Side-chain replacements in a minibinder against diphosphoinositol polyphosphate phosphohydrolase 1

The target was diphosphoinositol polyphosphate phosphohydrolase 1.

Target sequence: MMKLKSNQTRTYDGDGYKKRAACLCFRSESEEEVLLVSSSRHPDRWIVPGGGMEPEEEPSVAAVREVCEEAGVKGTLGRLVGIFENQERKHRTYVYVLIVTEVLEDWEDSVNIGRKREWFKIEDAIKVLQCHKPVQASYFETLRQGYPANNGTPVVPTTYSSSVSGIR

Starting binder sequence: PEEIFEKFLELNISVEELKEMVLYVISFGLDLEIVEKLREVLASVKTPEDVQENLKRLVALMEQYEDDDDTYKAFYLFAKELLEQQ

Predicted starting complex, target first:
Amino acid sequence: MMKLKSNQTRTYDGDGYKKRAACLCFRSESEEEVLLVSSSRHPDRWIVPGGGMEPEEEPSVAAVREVCEEAGVKGTLGRLVGIFENQERKHRTYVYVLIVTEVLEDWEDSVNIGRKREWFKIEDAIKVLQCHKPVQASYFETLRQGYPANNGTPVVPTTYSSSVSGIR
Amino acid sequence: PEEIFEKFLELNISVEELKEMVLYVISFGLDLEIVEKLREVLASVKTPEDVQENLKRLVALMEQYEDDDDTYKAFYLFAKELLEQQ
């Protein structure tokens, strides 16, 4: 019998989009530094930690689980930043704020695939994500100071959509 | 990294082992387009001669979606585990 990890079944929306969850893992409540992880295929590239939702799993639960597995962190779950679509890949991702309070050693993806993690200032995170992960770079649009969401209050935005050519 | 997939093509595995691999990868809930192609592999593997051709198809599929971290991780972990059982 194969010694692989237990089978994991992920979920889809009615339009066939894969349901995903992710966190912006901030170093502190100032939200000035975010944790990114290395790409599993291209370890010189960076991504926002996240992955597929399991059946009947709440998006917030999936987001916390995925960042623990991929980035080895735990923290205080904050607001829903938004729901982001990658139309080319047909993914729909719930993105939450997480204020990191615990940084684990030898976490699952580090042990299993050699995944790295690193803190980035927000502007640098946008820059390193833009070329290969433009939808993920857009996760940060409503976080910049001086650009209030809608009416100047932190309101959960509606669904965002983009193509591989980027949002703008 | 890519070295593991080159060794993967040299595997001498049974039809059943290849099917178990494909079913395991499908269980990750990959993009539906990928799942459809993987089900085509399940339908086409009937004899030991089919195994090598379909291993090549699996590597080609993984390479087509290499920029999707979820997809690459699924194929990488499965290939790594299978090779370690040799």
């Amino acid at each position: 019998m194969m010694k692989l990890k237990s089978n994991q079944t992920r979920t889809y929306d009615g339009d066939g989009y894969k349901k995903r969850a992710a966190c912006l893992c901030f170093r502190s409540e100032s939200e000035e530094e975010v944790l990114l992880v290395s790409s599993s295929r291209h370890p010189d590239r960076w991504i926002v930690p996240g992955g597929g939702m399991e059946p009947e799993e709440e998006p917030s639960v999936a987001a916390v689980r995925e960042v623990c597995e991929e980035a080895g962190v735990k923290g205080t779950l904050g607001r829903l930043v938004g729901i982001f679509e990658n139309q080319e890949r047909k993914h729909r991702t719930y993105v939450y704020v997480l204020i990191v309070t615990e940084v684990l050693e030898d976490w699952e993806d580090s042990v299993n695939i050699g995944r790295k993690r690193e803190w980035f200032k927000i502007e640098d995170a946008i820059k390193v994500l833009q070329c290969h992960k433009p939808v993920q770079a857009s996760y940060f649009e409503t976080l910049r100071q001086g650009y209030p969401a809608n009416n100047g209050t932190p309101v959960v935005p509606t669904t965002y959509s983009s193509s591989v050519s980027g949002i703008r | 990294p890519e070295e593991i997939f080159e060794k993967f093509l040299e595997l001498n595995i049974s039809v059943e082992e290849l099917k178990e691999m494909v079913l395991y990868v499908i269980s990750f809930g990959l993009d539906l387009e990928i799942v459809e192609k993987l089900r085509e592999v399940l339908a086409s593997v009937k004899t030991p001669e089919d195994v090598q051709e379909n291993l090549k198809r699996l590597v080609a599929l993984m390479e087509q979606y290499e920029d999707d971290d979820d997809t690459y991780k699924a194929f990488y972990l499965f290939a790594k585990e299978l090779l370690e059982q040799q």

All structures and binding effects described here were predicted by computation, and none was measured.

1. The first round changed binder glutamate 2 to tryptophan and aspartate 70 to tyrosine, which was predicted to destabilize the complex greatly relative to the parent (the best design so far, here the starting binder). In the parent, Glu2 had lain against target Arg41 and formed a salt bridge with it, while Asp70 had paired with target Lys18 and Arg20. The variant could not be placed reliably on the target, so its contacts were unknown. Both replacements exchanged an acid facing positive charge for a bulky neutral ring, and either could have caused the loss. The parent was kept.

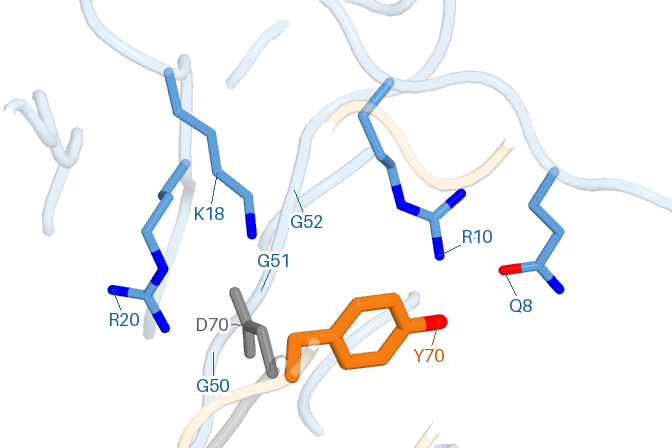
Binder aspartate 70 to tyrosine, with the variant laid onto the parent's pose, showing the old side chain in gray, the new one in orange and target residues, including Lys18 and Arg20, in blue. Dashes in these pictures mark polar contacts in a single prediction; the discussion ignores those that don't recur across predictions.

2. Changing binder lysine 73 to asparagine was predicted to destabilize the complex. From the binder's fifth helix, Lys73 had formed a salt bridge with target Asp109 and rested against target Ile113, although it also lay near the like charge of target Arg115. Asn73 instead made a hydrogen bond to target Ser40. Lysine offers a positive tip on a long hydrocarbon stem, and a short neutral amide probably could replace neither feature. The replacement was dropped.

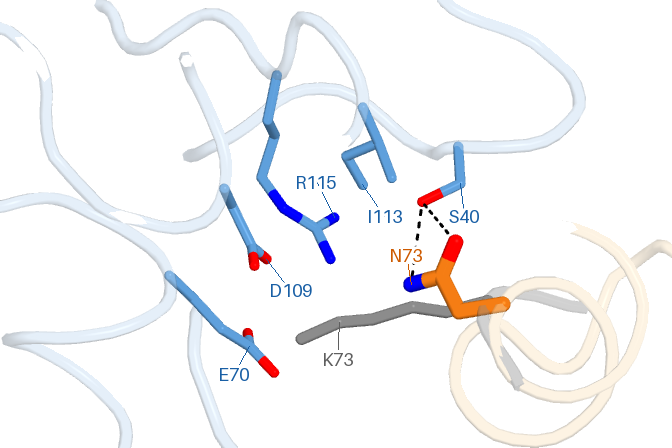
Binder lysine 73 to asparagine, with target Ser40, Glu70, Asp109, Ile113 and Arg115.

3. Two binder replacements, glutamate 66 to asparagine and aspartate 69 to serine, were together predicted to destabilize the complex severely. In the parent, Glu66 had paired with target Arg41. Binder Asp69 had been hydrogen-bonded to the backbone and side chain of target Ser40, while touching Ile47 and forming a salt bridge with Arg115, also on the target. No trustworthy binding arrangement emerged for the variant. Removing negative charge opposite the arginines was a plausible cause, but the two effects could not be separated, and neither replacement was retained.

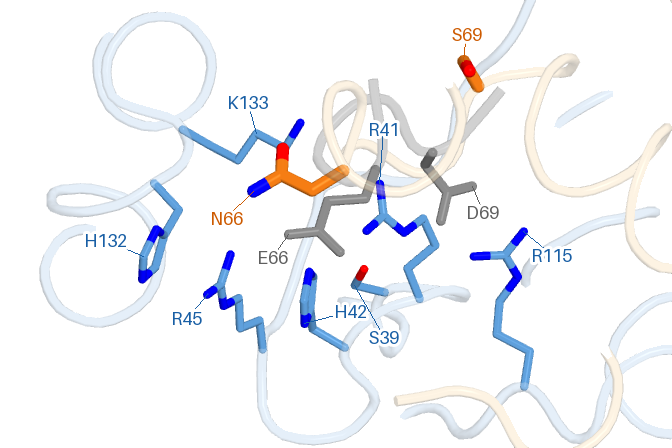
Binder glutamate 66 to asparagine and aspartate 69 to serine, with target residues including Arg41, His42, Arg45 and Arg115.

4. A single binder replacement, aspartate 69 to tyrosine, was predicted to destabilize the complex greatly. The variant's position on the target was too uncertain to assign contacts, but this round did isolate position 69. A compact carboxylate apparently suited the site formed by target Ser40, Ile47 and Arg115, where it could accept hydrogen bonds and balance a positive charge. Tyrosine lacked the charge and may also have been too large. The parent stood.

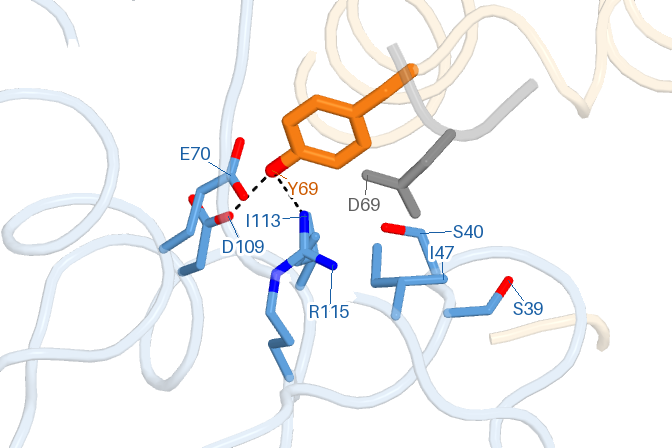
Binder aspartate 69 to tyrosine, among target residues including Ser40, Ile47 and Arg115.

5. The replacement of binder phenylalanine 78 to aspartate was predicted to destabilize the complex. Phe78 had leaned on target Met2, whereas Asp78 touched target Leu4 and made a hydrogen bond to the backbone of target Lys5. The binder shifted, and its Thr71 gained a hydrogen bond to target Arg10. Meanwhile, binder Leu30 and Leu32 lost their contacts with target Tyr12, and binder Asp31 lost its hydrogen bond to target His91. A charge beside these nonpolar target side chains may have favored a new placement at the expense of contacts elsewhere. The variant was set aside.

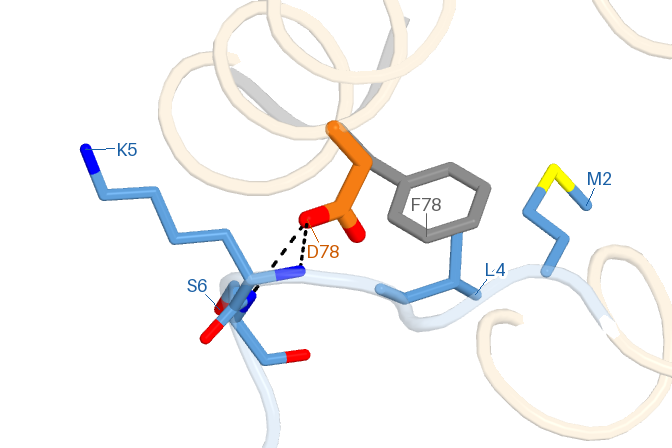
Binder phenylalanine 78 to aspartate, with target Met2, Leu4, Lys5 and Ser6.

6. Changing binder glutamate 84 to serine was predicted to leave the stability of the complex essentially unchanged. Neither side chain, near the end of the fifth helix, made a persistent contact with the target, which probably explained why charge and length mattered so little there. The parent kept Glu84.

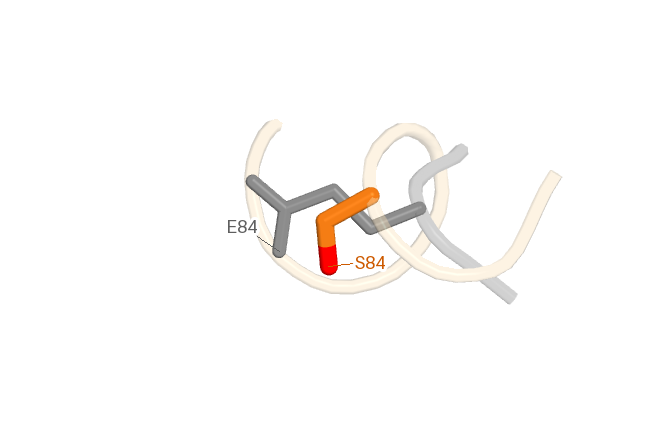
Binder glutamate 84 to serine, with no target residue near enough to be drawn.

7. This round combined binder tyrosine 65 to leucine with leucine 77 to glutamate, and the pair was predicted to destabilize the complex sharply. Tyr65 had lain against target Arg89, while Leu65 instead made a hydrogen bond through its backbone to target Arg41. Glu77 preserved the leucine's contacts with target Asn112 and Ile113 but brought a negative charge close to target Asp109. The binder moved, gaining contacts with target Arg10 and losing others with target Tyr12 and His91. Charge repulsion, loss of the aromatic contact or both could have been responsible. Neither replacement was carried forward.

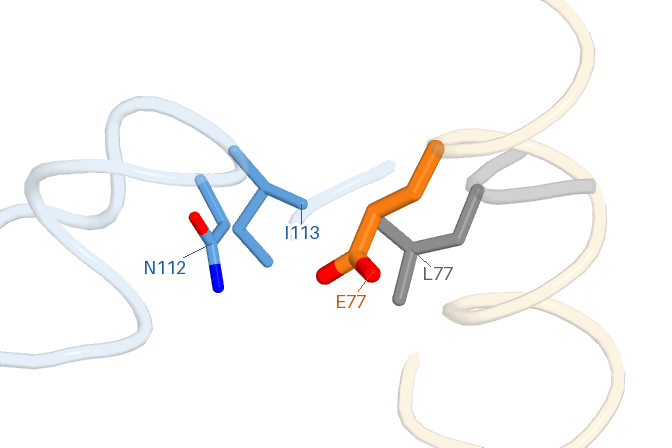
Binder leucine 77 to glutamate, with target Asn112 and Ile113.

8. Binder aspartate 69 to valine, made together with lysine 80 to serine, was predicted to destabilize the complex greatly. The modelling gave no dependable placement for this variant. Valine has no side-chain group able to reproduce the polar contacts of Asp69 with target Ser40 and Arg115, and serine was probably too short to reach the backbone of target Asn112 as Lys80 had. The result agreed with round 4, although a contribution from position 80 could not be excluded. The parent was unchanged.

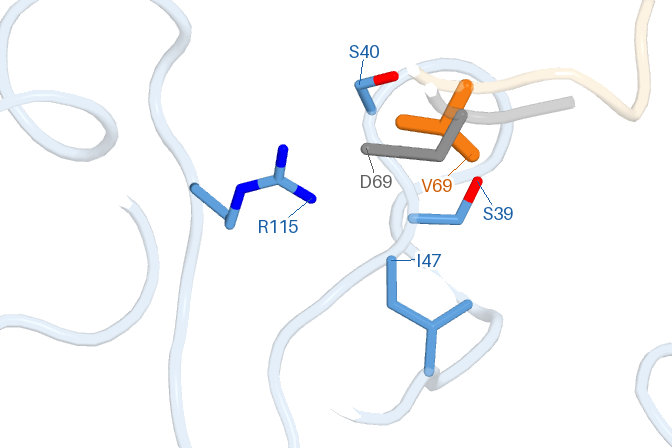
Binder aspartate 69 to valine, with the variant laid onto the parent's pose beside target Ser39, Ser40, Ile47 and Arg115.

9. With binder leucine 32 changed to tyrosine, the complex was predicted to be about as stable as before. Leu32, in the third helix, had nestled against target Tyr12 and Gly16, whereas Tyr32 only grazed target Tyr12. The larger ring thus added no useful packing in the model, and the lighter contact seemed to cost little. Leucine was retained.

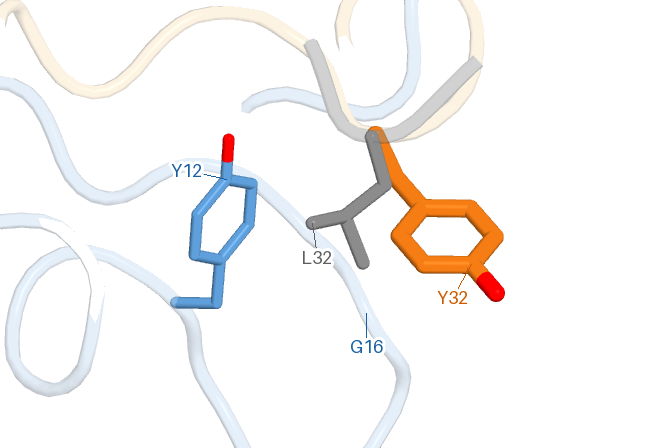
Binder leucine 32 to tyrosine, with target Tyr12 and Gly16.

10. Changing binder glutamate 66 to aspartate and phenylalanine 78 to isoleucine was predicted neither to stabilize nor to destabilize the complex appreciably. Asp66 preserved the salt bridge to target Arg41 and traded packing against that residue for packing and a hydrogen bond with target His42. Ile78 touched target Leu4 in place of Met2, which was now met by binder Leu82. Each replacement conserved the character of its position, one acidic and one nonpolar, and the contacts appeared to rearrange without net benefit. The starting binder remained the parent.

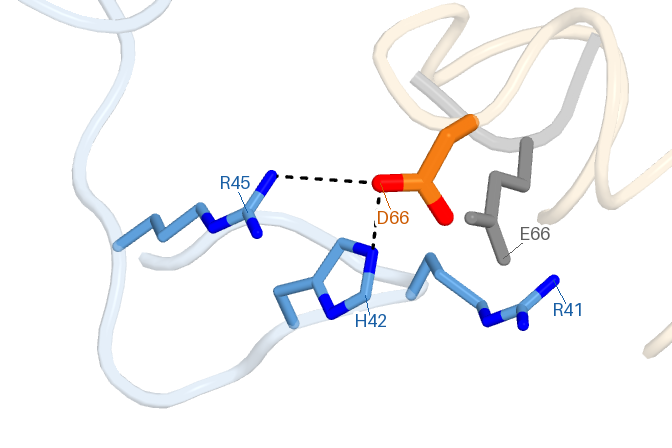
Binder glutamate 66 to aspartate, with target Arg41, His42 and Arg45.

11. Binder glutamate 63 to phenylalanine was predicted to stabilize the complex. Glu63, in the fourth helix, had made no lasting contact with the target, and Phe63 merely brushed target Arg41. Elsewhere, binder Glu33 gained a salt bridge with target Arg89. The benefit may have been indirect, since the ring's own faint contact did not explain it. This variant became the parent.

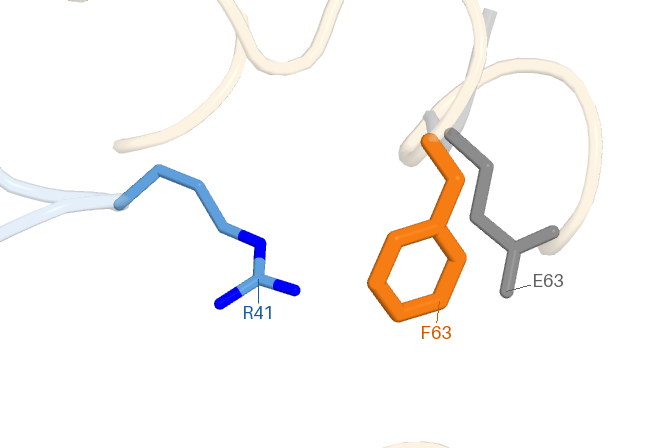
Binder glutamate 63 to phenylalanine, with target Arg41.

12. In the new parent, changing phenylalanine 78 to alanine was predicted to stabilize the complex. Phe78 had by now only a marginal contact with target Leu4, and Ala78 had an equally light one with target Met2. The gains lay elsewhere: binder Glu20 met target Met1, and the backbone of binder Gly29 formed a hydrogen bond to target Lys18. A small neutral side chain may have let the partners settle together without the charge that aspartate had introduced in round 5. Ala78 was carried forward with Phe63.

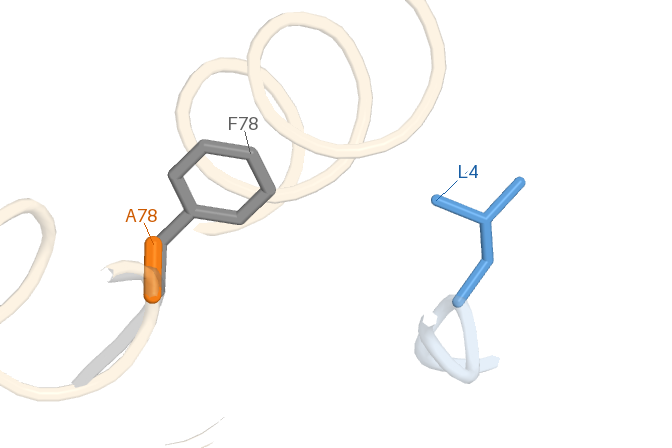
Binder phenylalanine 78 to alanine, with target Leu4.

13. The predicted stability of the complex hardly moved when binder glutamate 2 was changed to aspartate. The shorter acid kept the salt bridge to target Arg41 and also lay against that arginine, as did binder Pro1 and Phe63. The added packing brought no clear advantage, suggesting that either acid could serve at this position in the first helix. The parent kept Glu2.

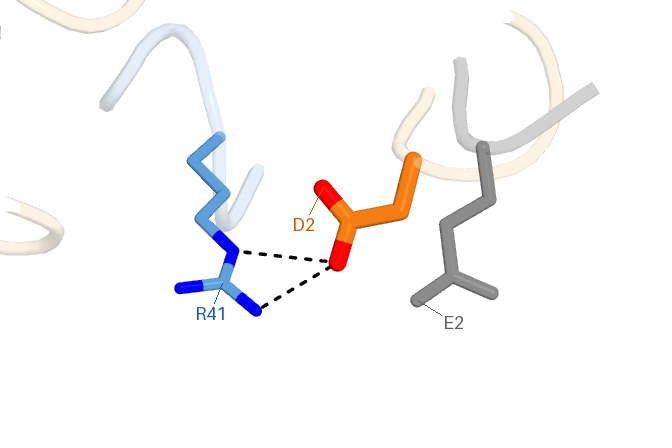
Binder glutamate 2 to aspartate, with target Arg41.

14. Changing binder glycine 29 to tryptophan was predicted to destabilize the complex severely. The backbone hydrogen bond from this loop residue to target Lys18 disappeared, and Trp29 made only glancing contact with target Arg10. Binder Glu20 lost target Met1, and binder Tyr24 lost target Met2 and Lys5. New contacts, including a salt bridge from binder Asp67 to target Arg89, evidently did not compensate. Glycine permits close approaches and backbone turns that are difficult for larger residues, and the loop probably depended on that freedom. Gly29 stayed.

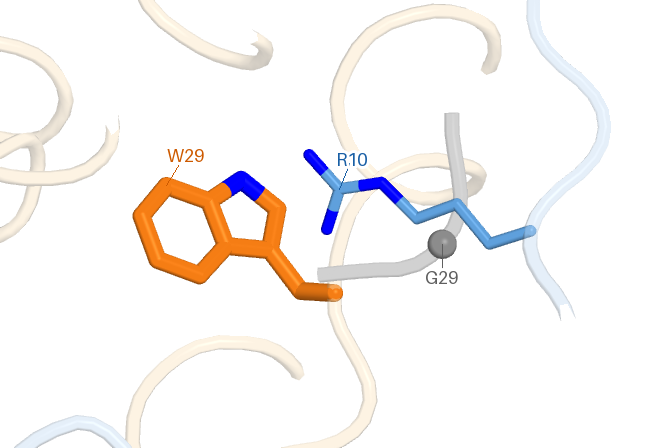
Binder glycine 29 to tryptophan, with the parent laid onto the variant's pose beside target Arg10.

15. Together, binder leucine 30 to arginine and alanine 78 to methionine were predicted to destabilize the complex greatly. Arg30 rested against target Tyr12 but lacked the backbone hydrogen bond that Leu30 had made to it, and Met78 scarcely reached target Leu4. Binder Glu2 lost its salt bridge to target Arg41, and binder Tyr24 again parted from target Met2 and Lys5, although new polar contacts formed with target Lys3, Lys18 and Gly52. A disturbed loop and renewed bulk at position 78 were both plausible causes. Neither replacement was kept.

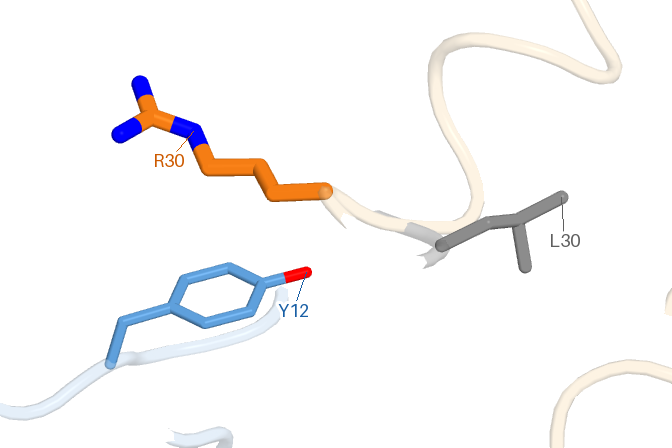
Binder leucine 30 to arginine, with the parent laid onto the variant's pose beside target Tyr12.

16. Binder glutamate 2 to aspartate, combined with glutamate 66 to glycine, was predicted to stabilize the complex. Asp2 kept the salt bridge to target Arg41 and, with binder Pro1, packed against that residue. Gly66 gave up the glutamate's salt bridge and barely met the arginine. Its neighbor, binder Asp67, left target Arg45 to pair with target Arg41 and form a hydrogen bond with target His42. Because Asp2 alone had been neutral in the same parent, the gain pointed to Gly66, acting alone or with Asp2. Glycine may have loosened the end of the fourth helix or cleared room for the adjacent acid. Both replacements were kept.

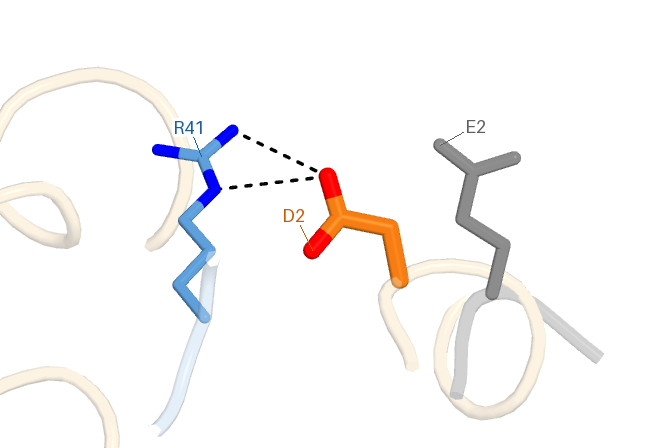
Binder glutamate 2 to aspartate, shown beside target Arg41.

The best design overall was the variant from round 16, which differed from the starting binder by glutamate 2 to aspartate, glutamate 63 to phenylalanine, glutamate 66 to glycine and phenylalanine 78 to alanine. Together, these replacements were predicted to stabilize the complex greatly, and the interface was modelled with confidence.

Final binder sequence: PDEIFEKFLELNISVEELKEMVLYVISFGLDLEIVEKLREVLASVKTPEDVQENLKRLVALMFQYGDDDDTYKAFYLAAKELLEQQ

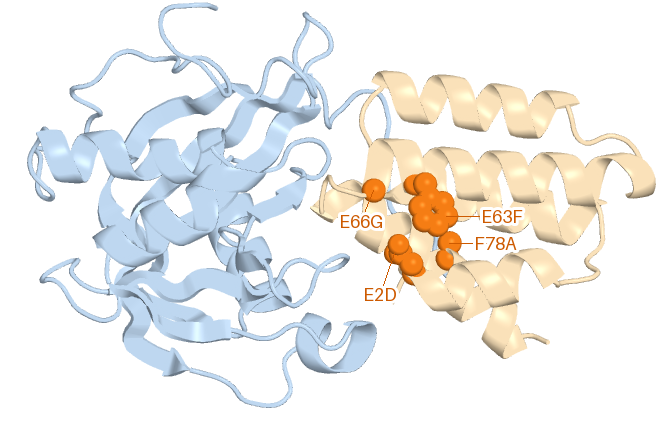
The whole final complex, with the target in pale blue, the binder in pale orange and the side chains that differ from the starting binder as orange spheres.

The predictions favored a binder that presented acids to this target's basic residues. On the binder's fifth helix, Asp69 engaged target Ser40 and Arg115, and Asp70 engaged target Lys18 and Arg20. Every variant lacking either acid fared far worse, although only position 69 was tested alone. The same helix favored a long, positive side chain at position 73, facing target Asp109 and Ile113. Binder Tyr76 and Leu77 supplied nonpolar contact with that isoleucine, and binder Lys80 reached the backbone of target Asn112. Around target Arg41, the preferred binder had acids at positions 2 and 67, phenylalanine at 63 and glycine at 66.

Elsewhere on the binder, the predictions favored a small neutral residue at position 78, with Tyr24 lying against the target's amino-terminal segment. They also favored keeping the loop of Gly29, Leu30 and Asp31, whose backbone bonded to target Lys18 and Tyr12 and whose acid met target Arg89 and His91. The binder replacements to avoid were large aromatic residues at positions 29 and 69, a short neutral residue at 73 and an acid at 78. Tryptophan at 2, arginine at 30, tyrosine at 70 and glutamate at 77 were also suspect, though each was tried only alongside another replacement.